Designing a minibinder against CheD

The target is a probable bacterial chemoreceptor glutamine deamidase, CheD. Its binding site is built mostly from loops, with a few residues contributed by strands and helices.

Target sequence: MAVKCIKVGMGELHTGVSGEVLTAYGIGSCIVVVCFDEEKPLAGMLHAMLPEKMGKAHDKNRYADTGIENLVKSMIDLGVNIKNMRAKIFGGARMFEIGNESDAIGSRNIKKAKEILERKGIPILGEDTGSNYGRTIEYFVAEKKAQVRSFGRDIKIV

Starting binder, a helical protein of 66 residues: MTRVERRERAYRRRNPRRRRRIVRLLRRRGISRAMARYAIGIMYGNGAYLDASVEDYVELVVAELR

Predicted complex (target, then binder):
């Protein structure tokens, strides 16, 4: 039986159900946030580029701050009780060796994502963030598990 | 070969037209030629940004350097 693959591009947000795989290809400094229902086979994936909104609000999903708000709202609109909502986060690599690591876009994306999820009371049950290499994420909605592929490294299950 | 593996392989191929466009756009944003070449090396060297449009990658570079 074929598995349906849903690509979540930069600045995009997509939801999925049992039998679907939410996929983000070759993420670097971007942050990928998966919100999922602990009980129902229902999840959403956000692929945000930058930590904070800068200018027009039309591209909310390009930013971790507004994008995660939108992701959580989308899950609630699909019937997920916030008490059952869980998260996993990926990416936020430091790809440019310029300046302090704490100021790098990747580090700021990780910090922002954790800040918002913690403020909303959404537990982070899995994480593969930071470092200096790209990642490709396949999140299997029914299994509630991600396969993380990194250049030159073994596949990691999160 | 999985779909993910096929897509990653396709993205690792060098594309001189795409590279020239990235450099052109970065230069229009005030980025030096040396820094634009550095950004190109990052894009192709580390398995990252495989699904980025030229425009999105340029925005990420500008944000990183500001």
């Amino acid at each position: 039986m074929a598995v349906k693959c849903i690509k979540v591009g930069m600045g995009e947000l997509h939801t999925g159900v049992s039998g679907e795989v939410l996929t983000a290809y070759g993420i670097g400094s971007c942050i990928v946030v998966v919100c999922f229902d602990e009980e129902k086979p229902l999840a959403g994936m956000l692929h945000a580029m930058l930590p904070e909104k800068m200018g027009k609000a039309h591209d909310k999903n390009r930013y971790a701050d507004t994008g995660i708000e939108n992701l959580v709202k989308s899950m609630i609109d699909l019937g997920v009780n916030i008490k059952n909502m869980r998260a996993k986060i990926f990416g936020g690599a430091r790809m440019f060796e310029i300046g302090n690591e704490s100021d790098a876009i990747g580090s700021r994306n990780i910090k922002k994502a954790k800040e918002i999820l913690e403020r909303k009371g959404i537990p982070i049950l899995g994480e593969d963030t930071g470092s200096n290499y790209g990642r490709t994420i396949e999140y299997f909605v029914a299994e509630k598990k991600a396969q993380v592929r990194s250049f030159g490294r073994d596949i990691k299950i999160v | 070969m999985t779909r993910v593996e096929r897509r990653e392989r396709a993205y690792r191929r060098r594309n001189p037209r795409r590279r020239r466009r990235i450099v052109r756009l970065l230069r229009r944003r005030g980025i030096s030629r040396a820094m634009a070449r550095y950004a190109i090396g990052i894009m192709y060297g580390n398995g990252a940004y495989l699904d980025a449009s030229v425009e999105d990658y340029v925005e990420l570079v500008v944000a990183e350097l500001r």

On the target, a glycine-rich loop runs from Tyr25 to Cys30. Met10, Met49, Met95, Phe96 and Ile105 offer hydrophobic surface, while Lys7 and Arg62 bring positive charge. Nothing here is measured at the bench: all structures and binding outcomes are computational predictions. Each candidate makes a few swaps in the baseline, the best binder so far, and is judged against it.

1. Do Val4Ile and Arg7Lys help or hurt? Both positions lie in the binder's first helix, and neither has a steady contact with the target. Result: Neither, as predicted binding is about the same. The new side chains make no steady contact either, which probably explains why these conservative swaps matter so little. The baseline stays.

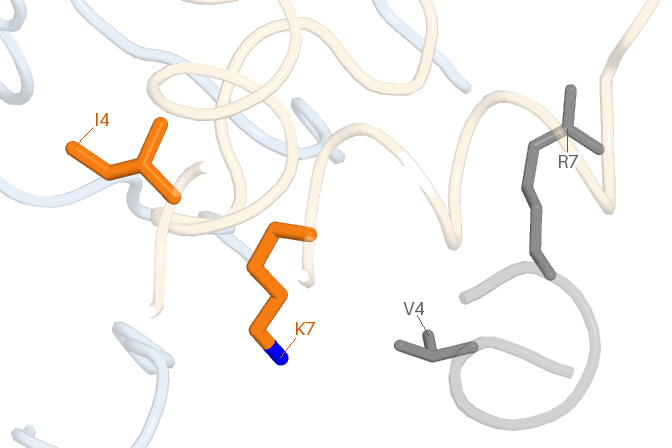
Val4Ile and Arg7Lys, with the old binder laid onto the new pose, old side chains gray and new ones orange; target residues, blue in the close-ups, are too distant to appear here. In every panel, a dashed line is a polar contact in that particular model; only those that persist from model to model count as bonds in the text.

2. If Val4Thr, Glu8Lys and Glu64Arg go into the binder, is the complex more or less stable? In helix 1, Val4 has no steady partner and Glu8 only grazes target Thr136. Glu64, in helix 5, lies against target Phe96 and Ile105 and hydrogen-bonds to the Ile105 backbone. Result: Far less stable, by prediction. No reliable pose emerges, so new contacts cannot be read. Reversing the charge at position 64 is the natural suspect, though the other swaps may contribute.

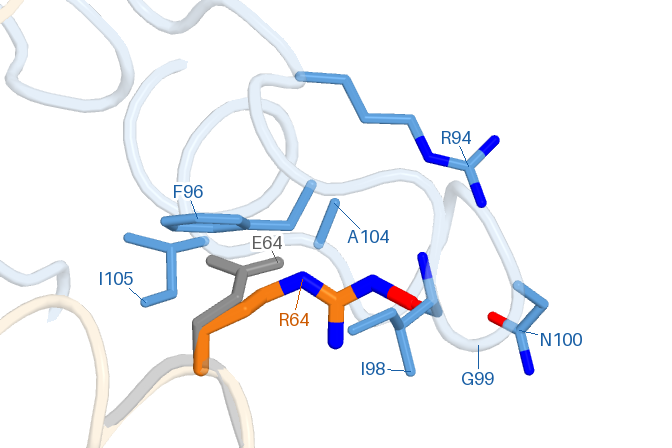
Glu64Arg, with target residues including Arg94, Phe96, Ile98 and Ile105.

3. How would you rate Met43His with Ser53Pro? Binder Met43 is in helix 3 and Ser53 in the loop before helix 5, both without a steady partner on the target. Result: Most likely beneficial to predicted binding, and this becomes the baseline. His43 rests against target Met95 and Phe96, while Pro53 makes no steady contact. The pose shifts, bringing binder Tyr49 against target Met10 and letting binder Glu64 hydrogen-bond to target Ser29. Binder Met35, Ile42 and Asn46 lose their links to target Ile98, Met95 and Gly134, respectively. The histidine ring may suit the hydrophobic patch, and proline may stiffen its loop, but their effects cannot be separated.

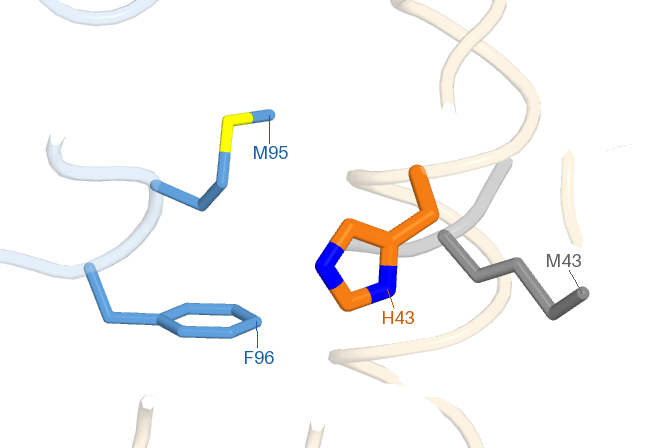
Met43His beside target Met95 and Phe96.

4. Do Ile42Val and Leu60Phe help or hurt? Binder Ile42, in helix 3, touches target Phe96, and Leu60, in helix 5, touches target Cys30. Result: They hurt predicted binding badly. The candidate has no dependable pose. Valine removes a carbon from one hydrophobic contact, while phenylalanine puts a rigid ring into another, so lost packing and crowding are both possible.

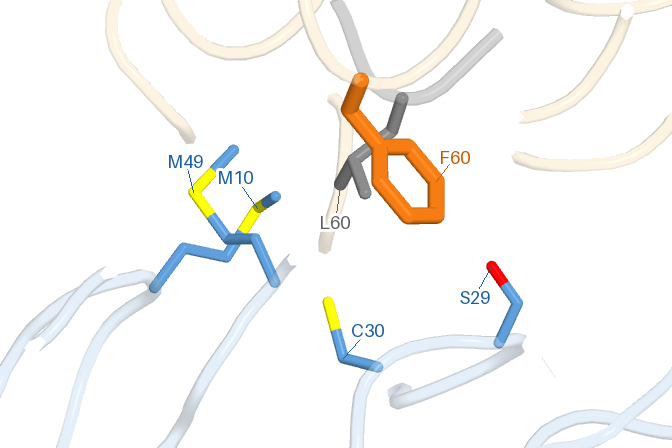
Leu60Phe among target Met10, Ser29, Cys30 and Met49.

5. With Asn46Leu, Leu50Asp and Asp51Glu, is the complex more or less stable? Binder Asn46, in a loop, leans on target Met95. In helix 4, binder Leu50 has no steady contact and Asp51 forms a salt bridge with target Lys7. Result: More stable, by prediction, and all three swaps enter the baseline. Leu46 now meets target Gly26, Glu51 keeps the salt bridge, and Asp50 has no steady partner. Binder Ala48 gains backbone hydrogen bonds with target Tyr25 and Gly26 and nestles against Ile27, while binder Tyr49 gives up its bonds to the Gly26 backbone and the Ser29 side chain. This new pairing with the target loop may explain the gain, though no single swap can claim it.

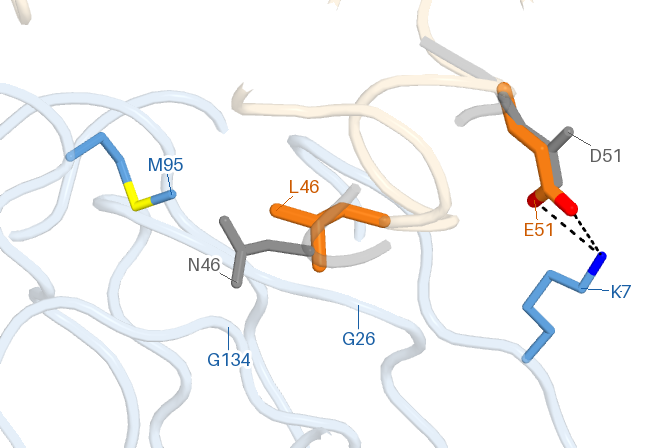
Asn46Leu and Asp51Glu, with the old binder laid onto the new pose, near target Lys7, Gly26, Met95 and Gly134.

6. How do Ala39Pro, Asp56Gly and Glu64Gln rate? Binder Ala39, in helix 3, touches target Phe96. Asp56, in helix 5, meets target Met49 and forms a salt bridge with Arg62. Glu64 now hydrogen-bonds to target Ser29 and lies against Met95, Phe96 and Ile105. Result: Most likely very harmful to predicted binding. No trustworthy pose is found. Proline and glycine both tend to destabilize helices, and two negative charges leave the interface, so several causes are plausible.

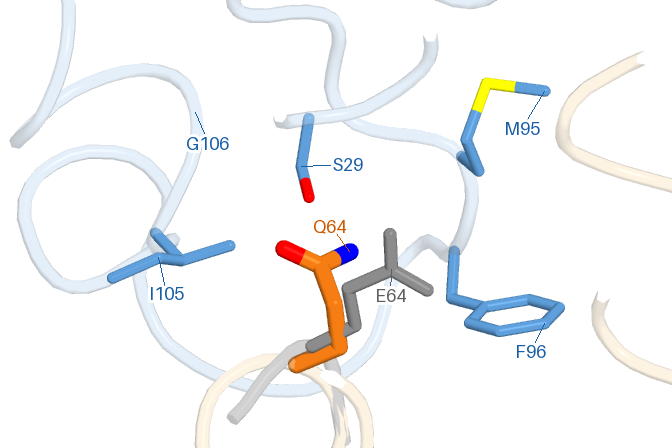
Glu64Gln with target Ser29, Met95, Phe96, Ile105 and Gly106.

7. Do Ala52Asn and Glu64Ala help or hurt? Binder Ala52 sits in a loop against target Met10, and Glu64 reaches from target Ser29 to the Phe96 patch. Result: They hurt, with a large predicted loss. The binder's placement becomes uncertain. Alanine can supply neither glutamate's reach nor its side-chain hydrogen bond, and asparagine may be too large or polar beside Met10.

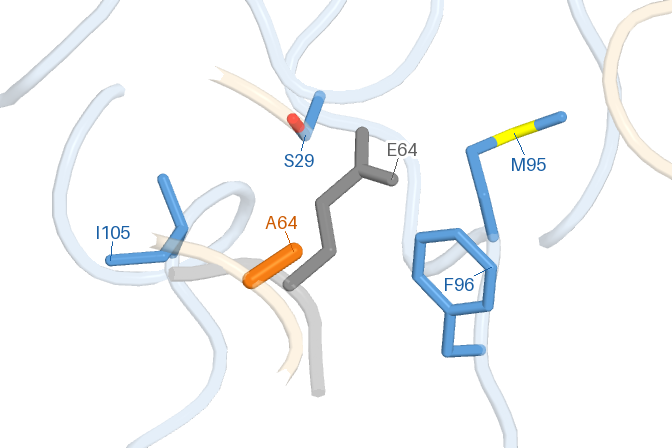
Glu64Ala with target Ser29, Met95, Phe96 and Ile105.

8. Do Ile42Leu, Ala48Val and Glu64Ala make the complex more or less stable? Binder Ile42 currently touches target Met95 and Phe96. Ala48, in helix 4, pairs its backbone with target Tyr25 and Gly26 and touches Ile27, and Glu64 bonds to target Ser29. Result: Much less stable in the prediction. There is no credible pose to inspect. A branched valine might obstruct the close backbone approach, but Glu64Ala, shared with candidate 7, could be enough.

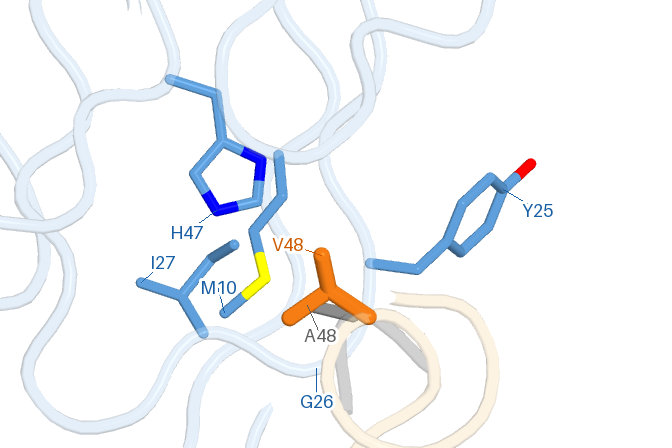
Ala48Val with target Met10, Tyr25, Gly26, Ile27 and His47.

9. How would you rate Asp56Ser, Leu60Phe and Glu64Val? All lie along binder helix 5, where Asp56 pairs with target Arg62, Leu60 now touches target Met10, and Glu64 bonds to target Ser29. Result: Severely harmful to predicted binding, most likely. The model cannot settle on a pose. Serine cannot form the salt bridge, valine cannot form the side-chain hydrogen bond, and phenylalanine may crowd the surface. Any of these could matter.

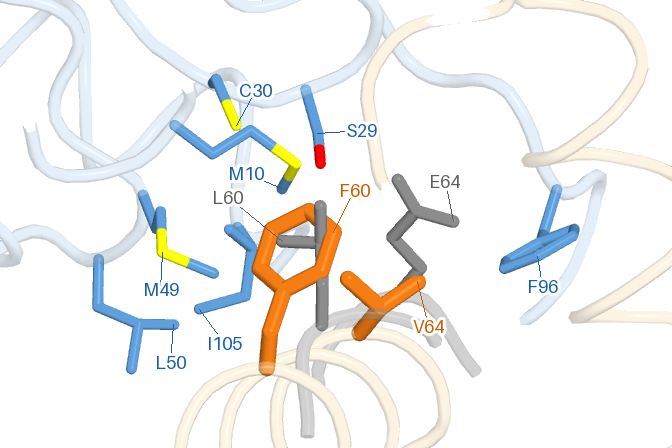
Leu60Phe and Glu64Val, with target residues including Met10, Ser29, Cys30, Met49, Phe96 and Ile105.

10. Do Ile42Leu and Glu64Leu help or hurt? Both original binder residues touch target Met95 and Phe96, and Glu64 also reaches Ile105 and Ser29. Result: They hurt predicted binding greatly. No convincing pose remains. Leucine looks reasonable among hydrophobic neighbors, but position 64 may need a polar tip as well. The altered branching at position 42 could also be responsible.

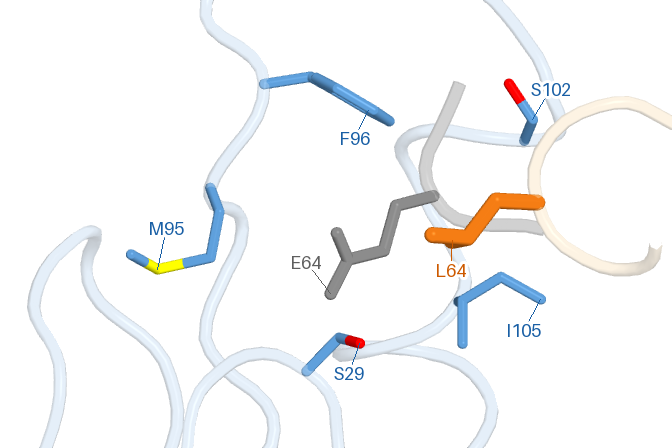
Glu64Leu with target Ser29, Met95, Phe96, Ser102 and Ile105.

11. With Leu46Arg and Ala52Thr, is the complex more or less stable? These binder loop residues touch target Gly26 and Met10, respectively. Result: Less stable, by prediction. Arg46 hydrogen-bonds to the backbones of target Met95, Asn132 and Gly134, and Thr52 still touches Met10. Binder Tyr49 regains its bonds to target Gly26 and Ser29, but Ala48 loses its hold on Tyr25, Gly26 and Ile27. The new hydrogen bonds apparently fail to compensate for that loss.

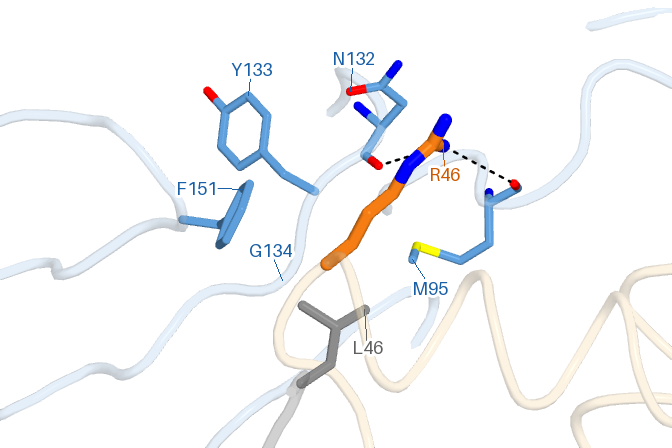
Leu46Arg, with the old binder laid onto the new pose, beside target Met95, Asn132, Tyr133, Gly134 and Phe151.

12. How do Ile42Tyr and Ala52Met rate? Binder Ile42 lies against target Met95 and Phe96, and Ala52 against target Met10. Result: Most likely very harmful to predicted binding. The candidate yields no reliable pose. Both swaps add bulk where the surfaces already meet, so crowding at either position is a reasonable guess.

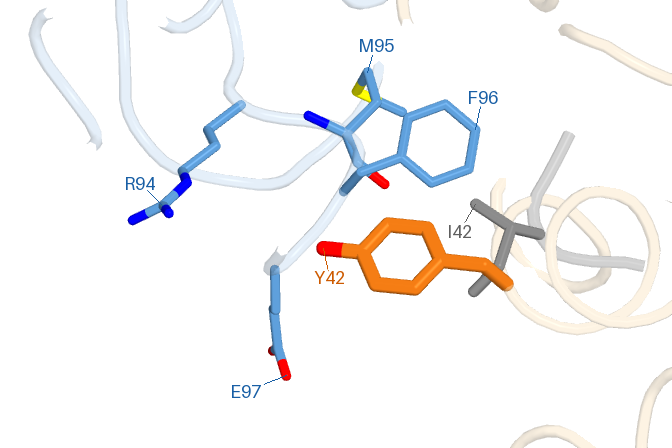
Ile42Tyr with target Arg94, Met95, Phe96 and Glu97.

13. Do Gly47Phe, Leu60Met and Glu64Asp help or hurt? Binder Gly47, in helix 4, only brushes target Tyr25 and Gly26. Leu60 touches target Met10, and Glu64 bonds to target Ser29. Result: They hurt predicted binding sharply. Phe47 does meet Tyr25, and Met60 keeps Met10. The shorter Asp64 stays against target Phe96 and Ile105 and bonds to the Ile105 backbone, but loses Ser29 and Met95. Binder Ala48 also leaves target Ile27, while Met35 regains target Ile98. A poorer fit along the glycine-rich loop may contribute, though the contacts do not clearly explain so large a drop.

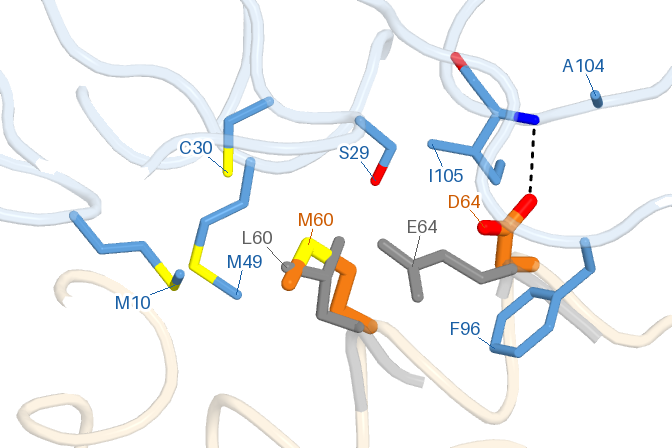
Glu64Asp and Leu60Met, with target residues including Met10, Ser29, Cys30, Phe96 and Ile105.

14. If Arg3Lys, Arg7Ile and Ala48Met go in, is the complex more or less stable? In binder helix 1, Arg3 grazes target Phe151 and Arg7 has no steady partner. Ala48 sits tight against target Tyr25, Gly26 and Ile27. Result: Less stable, according to the prediction. Lys3 and Ile7 remain as peripheral as before. Met48 touches Gly26 but loses the backbone pairing, binder Tyr49 lets go of target Gly28 and Ser29, and Glu64 leaves target Met95. The longer side chain at position 48 probably holds the binder off the loop, although it is not tested alone.

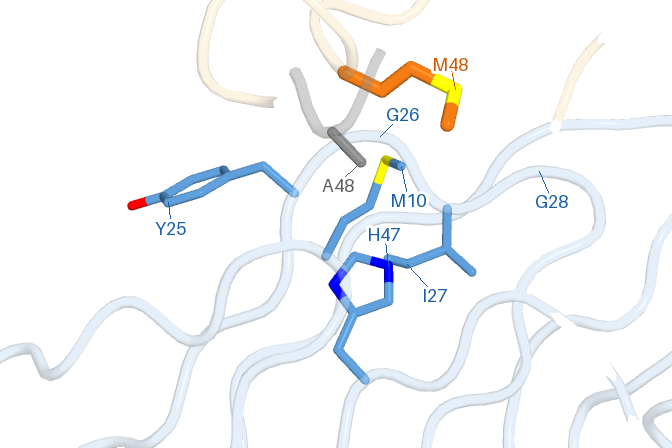
Ala48Met with target Met10, Tyr25 through Gly28, and His47.

15. How would you rate Ile42Val, Tyr49Met and Glu64Asp? Binder Ile42 and Glu64 share target Met95 and Phe96, with Glu64 also bonding to Ser29. Tyr49, in helix 4, covers target Gly28 and hydrogen-bonds to the Ser29 backbone. Result: Harmful to predicted binding, most likely. Val42 keeps its partners, and Asp64 bonds to Ser29 here but loses Met95. The binder's new Met49 merely skims target Gly26, and Leu46 and Ala48 move toward target Met95 as the backbone pairing with Tyr25 and Gly26 disappears. Losing tyrosine's ring and hydroxyl is a plausible cause. Since Ile42Val is compatible with a pose here, suspicion in candidate 4 leans toward Leu60Phe.

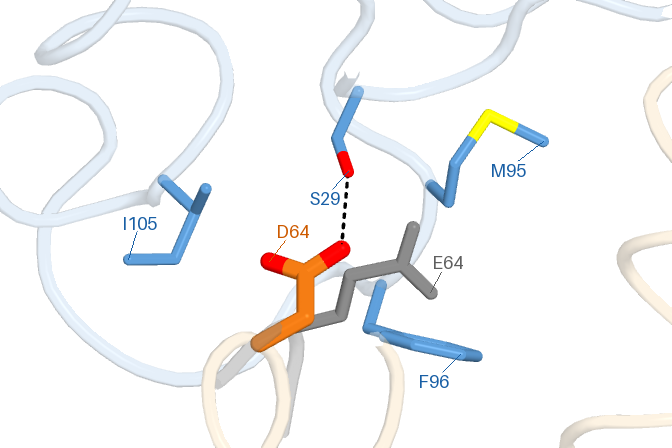
Glu64Asp with target Ser29, Met95, Phe96 and Ile105.

16. Do Tyr49His and Glu64Gln help or hurt? Binder Tyr49 lies over target Gly28, and both it and Glu64 hydrogen-bond to target Ser29. Result: They hurt predicted binding heavily. His49 makes only glancing contact with target Gly26, and binder Ala48 loses its grip on the loop. Gln64 keeps Ser29 and Phe96 but loses Met95 and Ile105. Because Gln64 still hydrogen-bonds, that bond alone seems insufficient, and glutamate's charge or tyrosine's reach may also be needed.

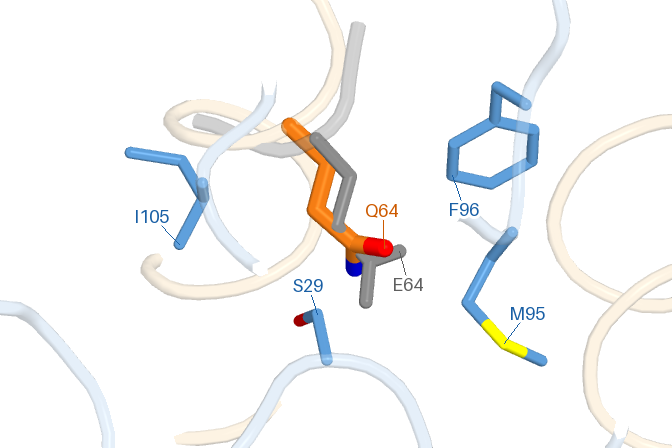
Glu64Gln with target Ser29, Met95, Phe96 and Ile105.

17. With Asn15His and Glu51Asp, is the complex more or less stable? Binder Asn15 lies in a loop with no steady target contact, and Glu51, in helix 4, forms the salt bridge with target Lys7. Result: More stable, by prediction, and this becomes the baseline. His15 has no steady partner either, and Asp51, the starting residue restored, keeps the salt bridge. The contacts do not explain the gain, but both acidic side chains can evidently reach Lys7.

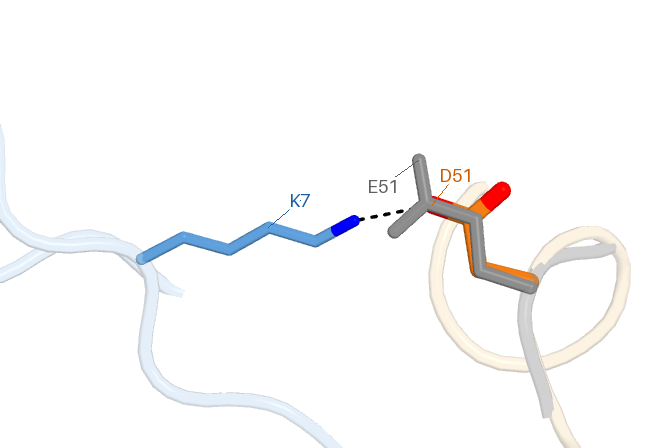
Glu51Asp beside target Lys7.

Candidate 17 is the best design overall, with a confidently modelled interface and far better predicted binding than the start. It carries Asn15His, Met43His, Asn46Leu, Leu50Asp and Ser53Pro.

Final binder: MTRVERRERAYRRRHPRRRRRIVRLLRRRGISRAMARYAIGIHYGLGAYDDAPVEDYVELVVAELR

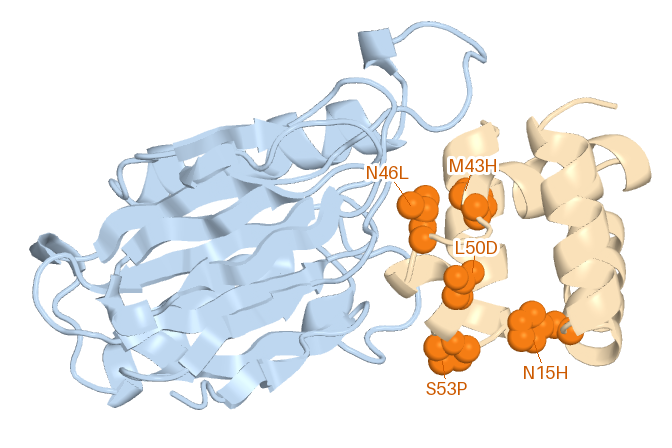
The whole final complex, with the target pale blue, the binder pale orange, and side chains that differ from the start as orange spheres.

What does this target want from a binder? Every candidate combines swaps, so preferences at single positions are inferences. Along the target's glycine-rich loop, the predictions favor close backbone pairing, with a small alanine at binder position 48, Leu46 against Gly26, and Tyr49 covering Gly28 and bonding to Ser29. Around target Phe96, they favor a shell of binder Tyr38, Ala39, Ile42, His43 and Leu65.

The predictions also favor glutamate at binder position 64, long enough to lie against target Met95, Phe96 and Ile105 while bonding to Ser29. Every candidate that replaces it fares worse. Acidic side chains suit the target's positive charges, with binder Asp51 facing Lys7, and Asp56 and Glu59 facing Arg62. Modest hydrophobic residues fill in the rest: binder Ala52 on target Met10, Leu60 on Met10, Cys30 and Met49, and Ala63 on Ile105.

The predictions argue against extra bulk at binder positions 42, 47, 48, 52 and 60, against replacing Tyr49 or Asp56, and against proline or glycine substitutions within the contacting helices. They also discourage trading the close fit on the target loop for new hydrogen bonds elsewhere.